User: The target is a DivIVA domain-containing protein from Actinomycetes.

Target sequence: MAAEHSAARFPVPRIPRSPEGAQGYDVAEVDAFLARVREALEGPGPSPLEGRAPLLSTHVRATVFSGARGGYRPEAVDEVLDTAEDALAAAEREQVLCLRGPEAWQQHVEALTVLLRGRIERPRAQRFRHPRRSRAQGYSAAHVDVLCERLGARLTDSGPLDPAELRGAVFPPAHGERSYEEQQVDAFLDRAVQLLLALR

Starting nanobody, numbered sequentially: QVQLQESGGGLVQAGGSLRLSCAASGNIFILPNMGWYRQAPGKEREFVAAIYDIGIPYYADSVKGRFTISRDNAKNTVYLQMNSLKPEDTAVYYCASIDYDYWGQGTQVTVSS

This is the structural model for those sequences.
Amino acid sequence: MAAEHSAARFPVPRIPRSPEGAQGYDVAEVDAFLARVREALEGPGPSPLEGRAPLLSTHVRATVFSGARGGYRPEAVDEVLDTAEDALAAAEREQVLCLRGPEAWQQHVEALTVLLRGRIERPRAQRFRHPRRSRAQGYSAAHVDVLCERLGARLTDSGPLDPAELRGAVFPPAHGERSYEEQQVDAFLDRAVQLLLALR
Amino acid sequence: QVQLQESGGGLVQAGGSLRLSCAASGNIFILPNMGWYRQAPGKEREFVAAIYDIGIPYYADSVKGRFTISRDNAKNTVYLQMNSLKPEDTAVYYCASIDYDYWGQGTQVTVSS
Repeated sequence: MAAEHSAARFPVPRIPRSPEGAQGYDVAEVDAFLARVREALEGPGPSPLEGRAPLLSTHVRATVFSGARGGYRPEAVDEVLDTAEDALAAAEREQVLCLRGPEAWQQHVEALTVLLRGRIERPRAQRFRHPRRSRAQGYSAAHVDVLCERLGARLTDSGPLDPAELRGAVFPPAHGERSYEEQQVDAFLDRAVQLLLALR
Repeated sequence: QVQLQESGGGLVQAGGSLRLSCAASGNIFILPNMGWYRQAPGKEREFVAAIYDIGIPYYADSVKGRFTISRDNAKNTVYLQMNSLKPEDTAVYYCASIDYDYWGQGTQVTVSS
């Protein structure tokens, strides 16, 4: 029993490389980031590094890697990052419960719920901003709206919607009033993943 | 995307206090983790303080015990209370959305001896 509590909380499998000549993620950047994740999960707890904020689960969602020929396969890295995000979110919940108690955690969950419901409850085609330039590409508002409605159902009755479905969401392109600004939708989905992880 | 607007900077004598504010508007979904950074002339921008949506603050060692970060989510505003100011705290202070790398314009803080 005790030995299993000492095991690495974030075991990283070997990450395959992209096929010869194909683009992948830069190996050094990925390795450095995963080392930071392991340190955050297995080290003495979150503390500011000199000149840097601590690593949290939301940082995983925002991380970008350079391309490199023969680098790590992007899909394999993305799966490892999803595992990292799940582990960091669980550790963050444990920290809040330990330091601040269950009421503080519930307030956090409720705040996320209120934030997301503010958009979910808007009418179709009015949930997010349209791209400012009329020819700028955005996400199909109709497809985003369907996903928002599924998320609303999940929040009301615990219907099936897994973080993986949000992480894997793909929307056809659209323009004008039939589209939503991509960056606003992406940030909303990042917060939605955060909420689904918090509800576990 | 998001606008971050700092206020509250100015000139103050050593030992004095200032309170910085950072009001956010626009894409509020990028605001889960907010922070303050500062940059003195000729130096690299450095971390000062962060406050995460889970309510846990973090501070650079150089400001621990003197600075307090807080947030008012209803107003989408983050605050930095700076007490016991020293001349080495002189810098332009920037508010940031840490995860998404968005920055305000900065506010000057000058601490005279």

Model: Every structure and outcome here is a prediction, and none rests on a binding measurement.

User: What does Ile54Leu + Tyr100Arg do? The binder's Ile54 lies against target Val96 and His108, and its Tyr100 hydrogen-bonds to target Asp190.

Model: The pair is expected to reduce affinity. Leu54 contacts target Glu92 and His108, and its backbone bonds to target Arg100. The binder's new arginine only grazes target Ala62, forming no salt bridge with Asp190. Losing the tyrosine's hydrogen bond may be part of the cost.

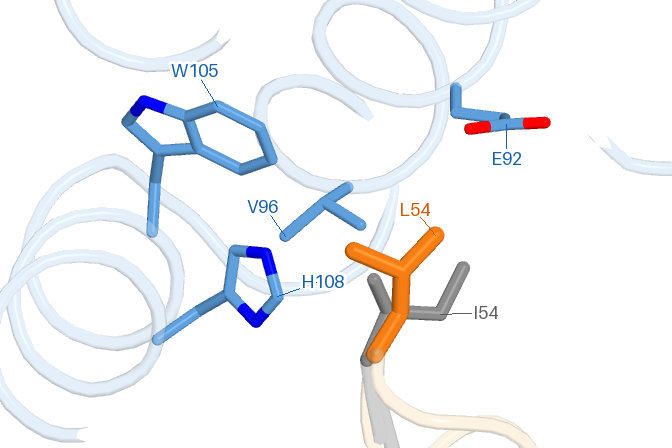
Ile54Leu near target Glu92, Val96 and His108, with the old side chain gray, the new one orange and target residues blue. Only one of the repeated predictions is pictured each time, with dashes for its possible hydrogen bonds; the discussion ignores those that don't recur across predictions.

User: And Phe29Gln + Ile54Gln? Besides Ile54, this replaces a CDR1 ring that touches target Leu115, Arg119, Gln184, Ala187, Phe188 and Arg191.

Model: This is computed to be strongly unfavorable, and no reliable binding mode emerges. Polar amides are probably poor substitutes for hydrophobic side chains at these largely nonpolar contacts.

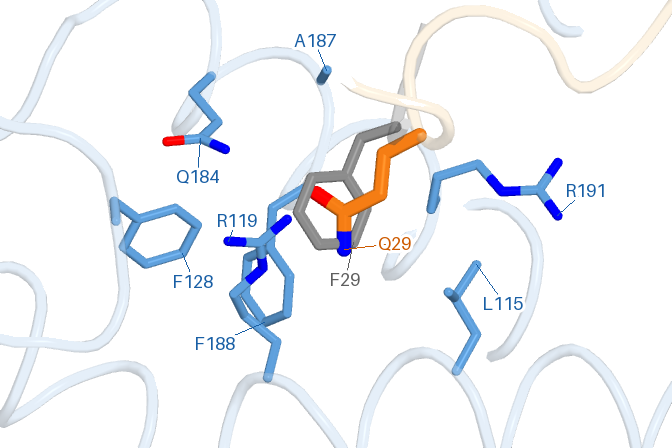
Phe29Gln among target Leu115, Arg119, Phe188 and Arg191.

User: What about Ile30Arg + Asn33Gln + Tyr52Leu + Gly55Leu? Ile30 brushes target Ala187, and Asn33 hydrogen-bonds to target Thr58. Tyr52 meets target Pro54 and Leu56, bonding to the proline's backbone, while Gly55's backbone bonds to target Arg100.

Model: Affinity is expected to fall. Arg30 bonds to the backbone of target Gln183, and Leu55 keeps the glycine's bond. Gln33 and Leu52 rest against target Leu56, but their predecessors' hydrogen bonds are gone and CDR1 loses touch with target Gln184, which may outweigh the gain.

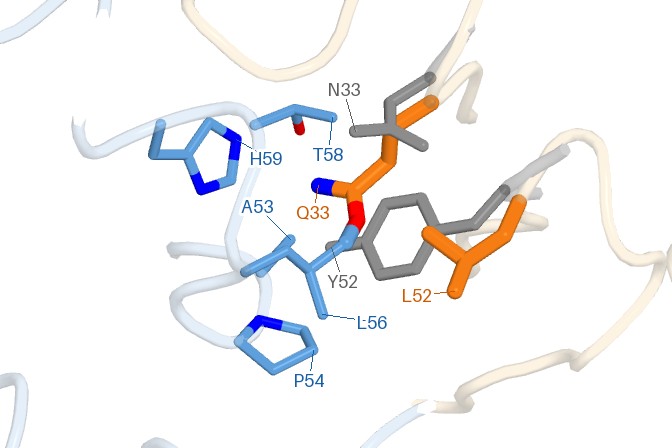
Tyr52Leu and Asn33Gln beside target Pro54, Leu56 and Thr58.

User: How does Tyr58Val + Tyr102Thr fare? Tyr58 sits against target Pro46 and Pro54, and Tyr102 skims target Gln183.

Model: It is expected to reduce affinity sharply, and the binder's placement becomes uncertain. Aromatic rings stack well on prolines, so shortening Tyr58 is the likelier cause, though the mutations are not separated.

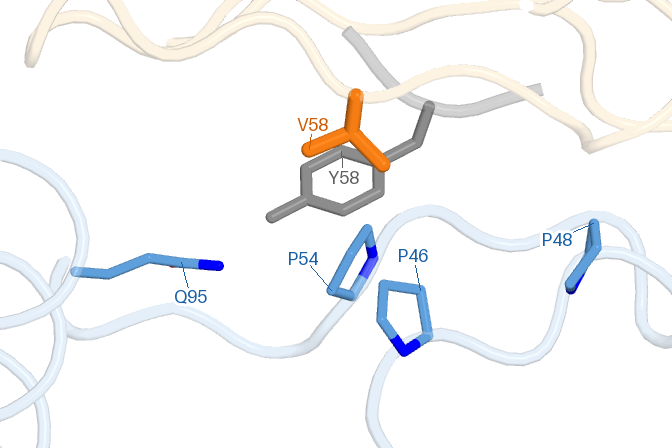
Tyr58Val near target Pro46 and Pro54.

User: Consider Pro32Val + Tyr52Asn + Asp53Glu + Gly55Leu. Pro32 touches target Arg191, and Asp53 forms a salt bridge with that arginine and a hydrogen bond with target Gln194.

Model: The combination is computed to be unfavorable. Val32 contacts target Thr58, Asn52 target Leu56, and Leu55 target Arg100. Glu53 keeps the salt bridge but drops the Gln194 bond, so the longer acid may fit less well. The backbone bonds involving target Pro54 and Arg100 also disappear.

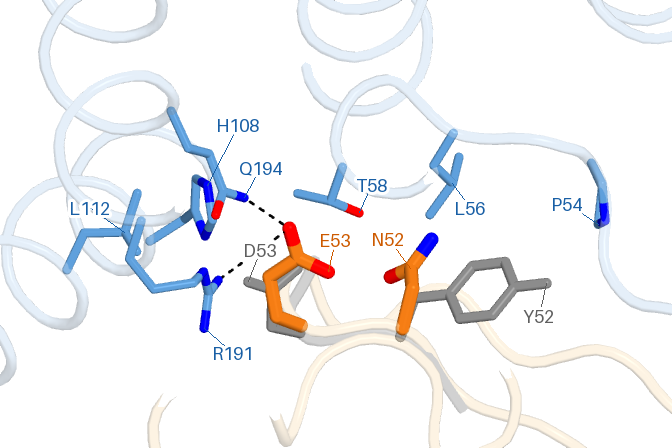
Asp53Glu and Tyr52Asn with target Pro54, Leu56, Arg191 and Gln194.

User: What happens with Phe29Tyr + Leu31Asn + Gly55Ile + Tyr100Arg? Of these binder residues, only Leu31 has no lasting target contact.

Model: Reduced affinity is expected, with no dependable model of the complex. A hydroxyl may be unwelcome at Phe29's site, and the tyrosine that bonds to target Asp190 is again removed, but neither explanation can be confirmed.

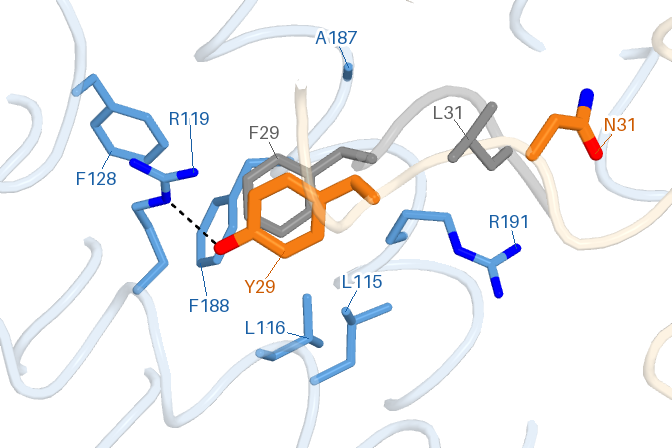
Phe29Tyr and Leu31Asn near target Leu115, Arg119 and Phe188.

User: And Asn27Gly + Pro32Leu + Ile54Leu + Tyr100His? Asn27 lies against target Gln184, and the others hold the contacts to target Arg191, Val96, His108 and Asp190.

Model: This mutant is computed to be highly unfavorable. Its position on the target is unresolved, so contacts offer no explanation. Replacing a proline and adding a glycine could loosen CDR1.

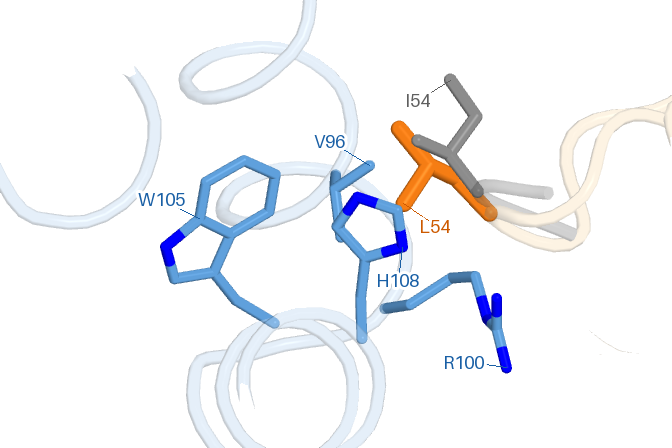
Ile54Leu beside target Val96, Trp105 and His108.

User: What of Leu31Glu + Tyr52Val? Leu31 has no regular partner, while Tyr52 covers target Pro54 and Leu56.

Model: A large loss of affinity is expected, and no clear binding mode remains. Valine cannot make the tyrosine's side-chain hydrogen bond, but the new charge at binder position 31 could equally be responsible.

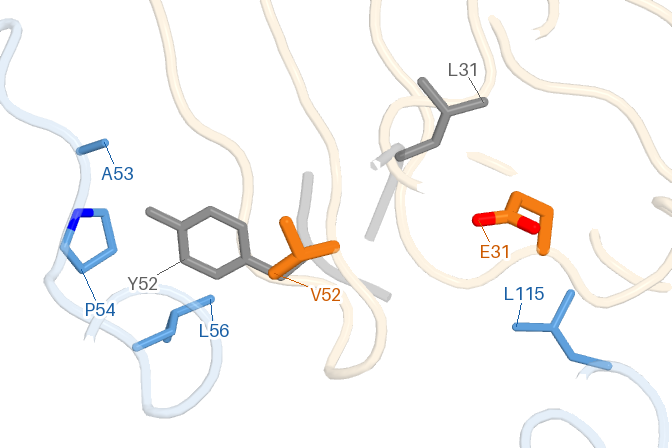
Tyr52Val and Leu31Glu with target Pro54, Leu56 and Leu115.

User: How about Asn27Met + Phe29Ile + Pro32Trp + Asp99Tyr? Alongside the CDR1 contacts, this changes CDR3's Asp99, which hydrogen-bonds to target Thr58.

Model: The set is computed to be very unfavorable, and the binder cannot be placed reliably. Isoleucine lacks Phe29's broad flat face, and the added rings may crowd sites that held small residues.

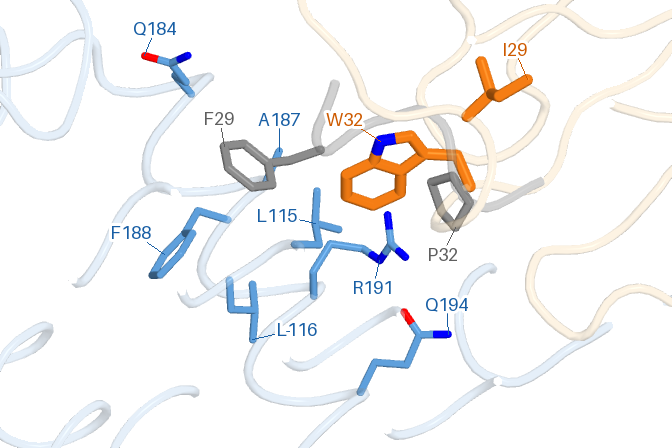
Phe29Ile and Pro32Trp, overlaid on the baseline pose near target Leu115, Phe188 and Arg191.

User: What does Asn27Ser + Ile30His + Pro32Val + Tyr52Asn do? The original residues touch target Gln184, Ala187 (lightly), Arg191, and Pro54 with Leu56, respectively.

Model: It is expected to enhance affinity greatly and becomes the baseline. His30 settles against target Ala187, and Val32 spans target Thr58 and Arg191. Ser27 and Asn52 only brush target Gln184 and Leu56. Meanwhile binder Phe47, Ile56 and Tyr58 gain contacts with target Pro54, Arg100 and Leu56, respectively, perhaps because removing Tyr52's ring lets them settle closer.

Pro32Val and Tyr52Asn also appeared in an unfavorable mutant, so their value seems to depend on the accompanying mutations.

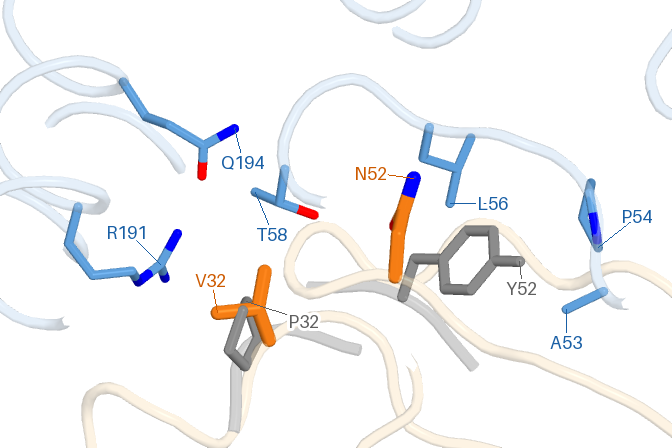
Pro32Val and Tyr52Asn near target Pro54, Leu56, Thr58 and Arg191.

User: From this baseline, what about Val32Pro + Tyr59Lys + Asp99Glu + Tyr100Asn? Tyr59 grazes target Pro48. Asp99 contacts target Thr58 and His59, and Tyr100 target Ala62 and Asp190.

Model: These mutations are expected to reduce affinity. Pro32 and Lys59 match their predecessors' contacts, and Glu99 keeps the bond to target Thr58 while reaching Ala62. Asn100 has no stable partner, which suggests it is too short to replace the tyrosine.

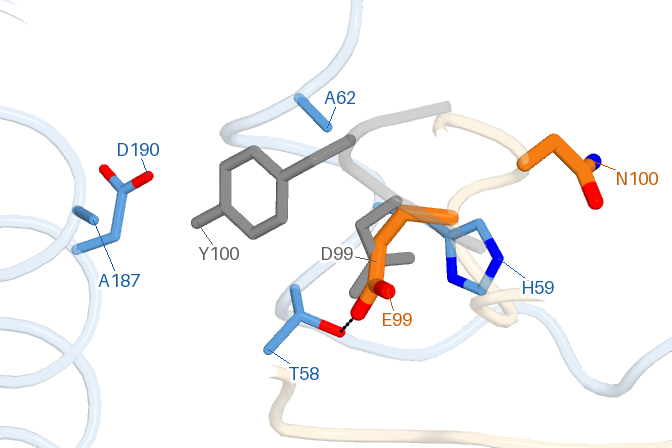
Asp99Glu and Tyr100Asn with target Thr58, His59, Ala62 and Asp190.

User: And His30Ser + Tyr58Ser? His30 rests on target Ala187. Tyr58 now touches target Pro46, Pro54 and Leu56 and hydrogen-bonds to target Gln95.

Model: The computed effect is strongly unfavorable, with no trustworthy bound structure. Serine keeps a hydroxyl but probably has neither the reach nor the surface to stand in for these rings.

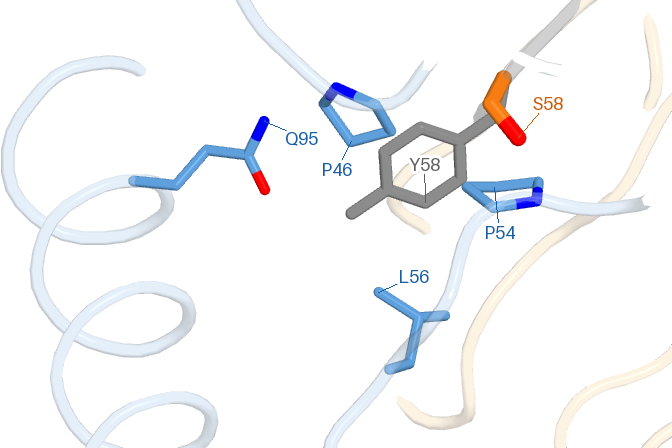
Tyr58Ser, overlaid on the baseline pose near target Pro46, Pro54, Leu56 and Gln95.

User: How does Ile28Val + Tyr59Arg + Asp99Leu + Tyr100Val fare? Ile28 touches target Leu115, Tyr59 skims target Pro48, and the CDR3 pair bonds to target Thr58 and Asp190.

Model: Affinity is expected to drop steeply. The binder adopts a different pose, in which Val28 and Arg59 have no consistent contacts. Leu99 lies against target Leu115 and Phe188, with Val100 grazing Leu115 and Arg119. Stripping CDR3 of these polar groups may let it drift to the patch that Phe29 occupied.

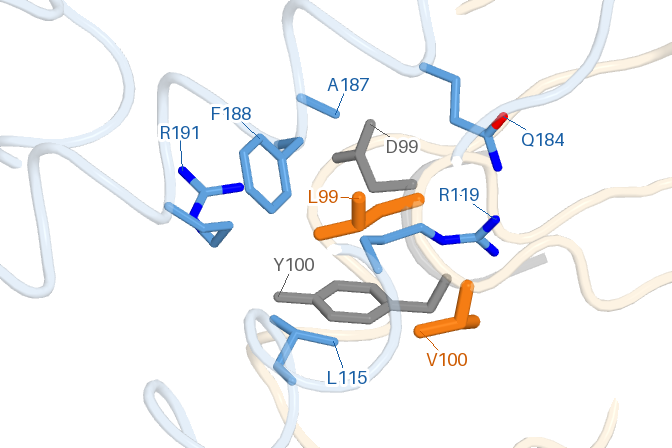
Asp99Leu and Tyr100Val near target Leu115, Arg119 and Phe188, with the old binder overlaid on the mutant's pose.

User: What about Ile56Glu + Tyr100Ile? The binder's Ile56 lies against target Val96 and Arg100, and its Tyr100 bonds to target Asp190.

Model: This is computed to be markedly unfavorable, and the docking is uncertain. Isoleucine cannot supply the tyrosine's hydrogen bond, and the new glutamate might be repelled by target Glu92.

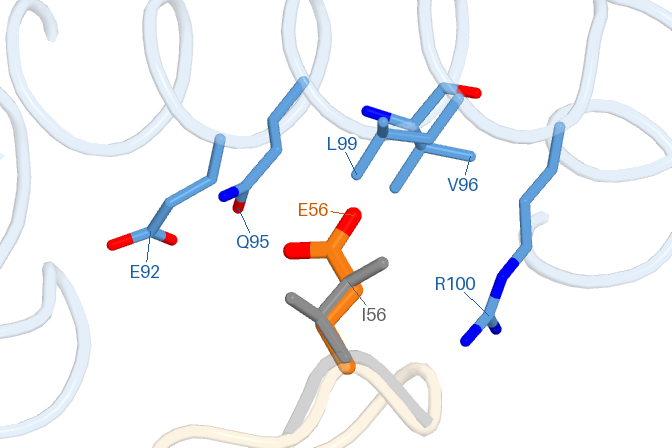
Ile56Glu, overlaid on the baseline pose near target Glu92, Val96 and Arg100.

User: Consider Gly55Arg + Tyr58Thr. Gly55's backbone bonds to target Arg100, and Tyr58 engages target Pro46, Pro54, Leu56 and Gln95.

Model: The pair is expected to reduce affinity substantially. Arg55 preserves the backbone bond, but Thr58 in the binder retains only target Pro54. Losing the ring's other contacts is a plausible cause, as is placing a positive charge beside target Arg100.

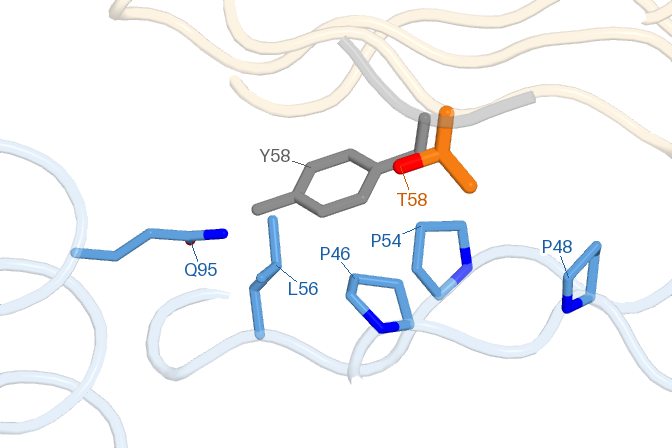
Tyr58Thr with target Pro46, Pro54, Leu56 and Gln95.

User: What does Gly55Leu + Ile56Ser do? These CDR2 residues contact target Arg100, and Ile56 also touches target Val96.

Model: It is computed to be favorable and becomes the baseline. Leu55 gives up the backbone bond and lies against target Glu92 and Gln95, while Ser56 has no persistent contact. Binder Asp53 gains a backbone bond to target His108, although binder Asn33 loses its bond to target Thr58.

Gly55Leu appeared in unfavorable mutants that kept Ile56. Shrinking that neighbor may give the leucine room, but other positions differed too.

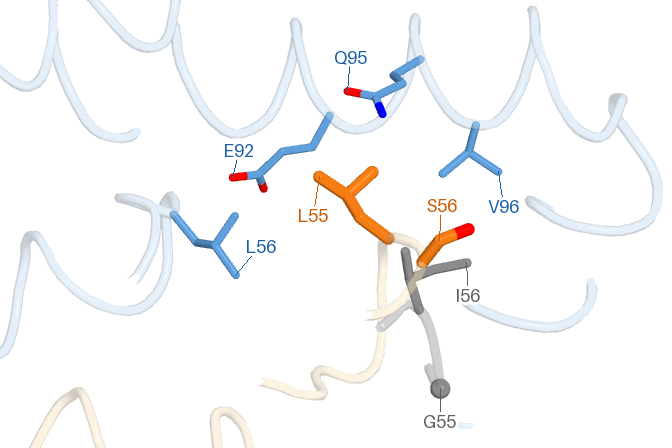
Gly55Leu and Ile56Ser near target Glu92, Gln95 and Val96, with the old binder overlaid on the mutant's pose.

User: And Phe29Pro + His30Ser + Ile54Lys + Asp99Glu? Phe29 and His30 cover the patch around target Ala187, Ile54 touches target Glu92 and His108, and Asp99 bonds to target Thr58 and His59.

Model: A major reduction in affinity is expected, and no convincing complex emerges. Proline removes Phe29's aromatic face and may distort CDR1, though the blame cannot be apportioned.

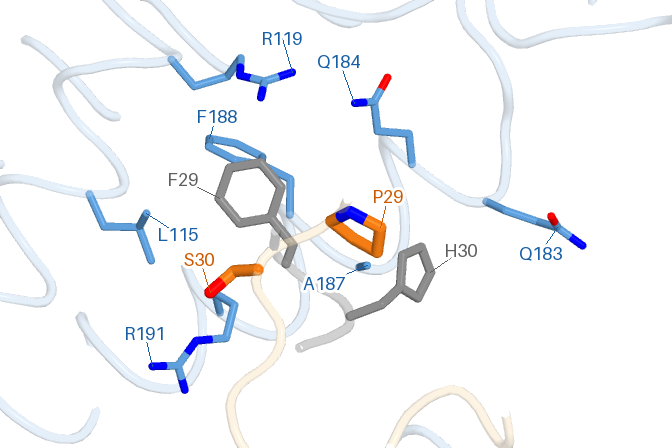
Phe29Pro and His30Ser, overlaid on the baseline pose near target Leu115, Ala187, Phe188 and Arg191.

User: Which design comes out best overall?

Model: The one carrying Asn27Ser + Ile30His + Pro32Val + Tyr52Asn + Gly55Leu + Ile56Ser. It is expected to enhance affinity greatly over the starting nanobody, and its interface is predicted with confidence.

Final sequence: QVQLQESGGGLVQAGGSLRLSCAASGSIFHLVNMGWYRQAPGKEREFVAAINDILSPYYADSVKGRFTISRDNAKNTVYLQMNSLKPEDTAVYYCASIDYDYWGQGTQVTVSS

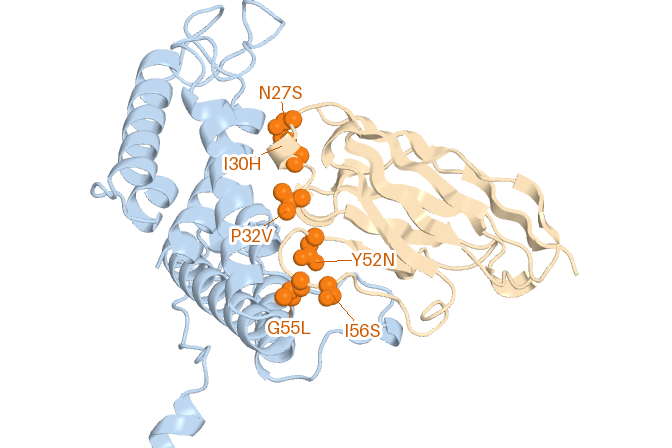
The whole final complex, with the target pale blue, the binder pale orange and side chains that differ from the start as orange spheres.

User: What does this target want from a binder?

Model: The predictions favor keeping the aromatic anchors: Phe29 against target Leu115, Arg119, Ala187, Phe188 and Arg191, Tyr58 on target Pro46 and Pro54, and Tyr100 bonded to target Asp190. They also favor short acids, with Asp53 paired to target Arg191 and Asp99 bonded to target Thr58 and His59. Hydrophobic Ile54 suits the site by target His108, and framework Phe47 covers target Gly51 through Pro54.

The predicted gains come around those anchors, from Ser27, His30 and Val32 together with a small, polar Asn52, and then from Leu55 beside a small Ser56.

The models argue against shrinking the anchor rings, making position 54 polar or charged, and replacing CDR3's hydrogen-bonding groups with aliphatic ones. Every mutant changes several residues, so these preferences are inferences from combinations.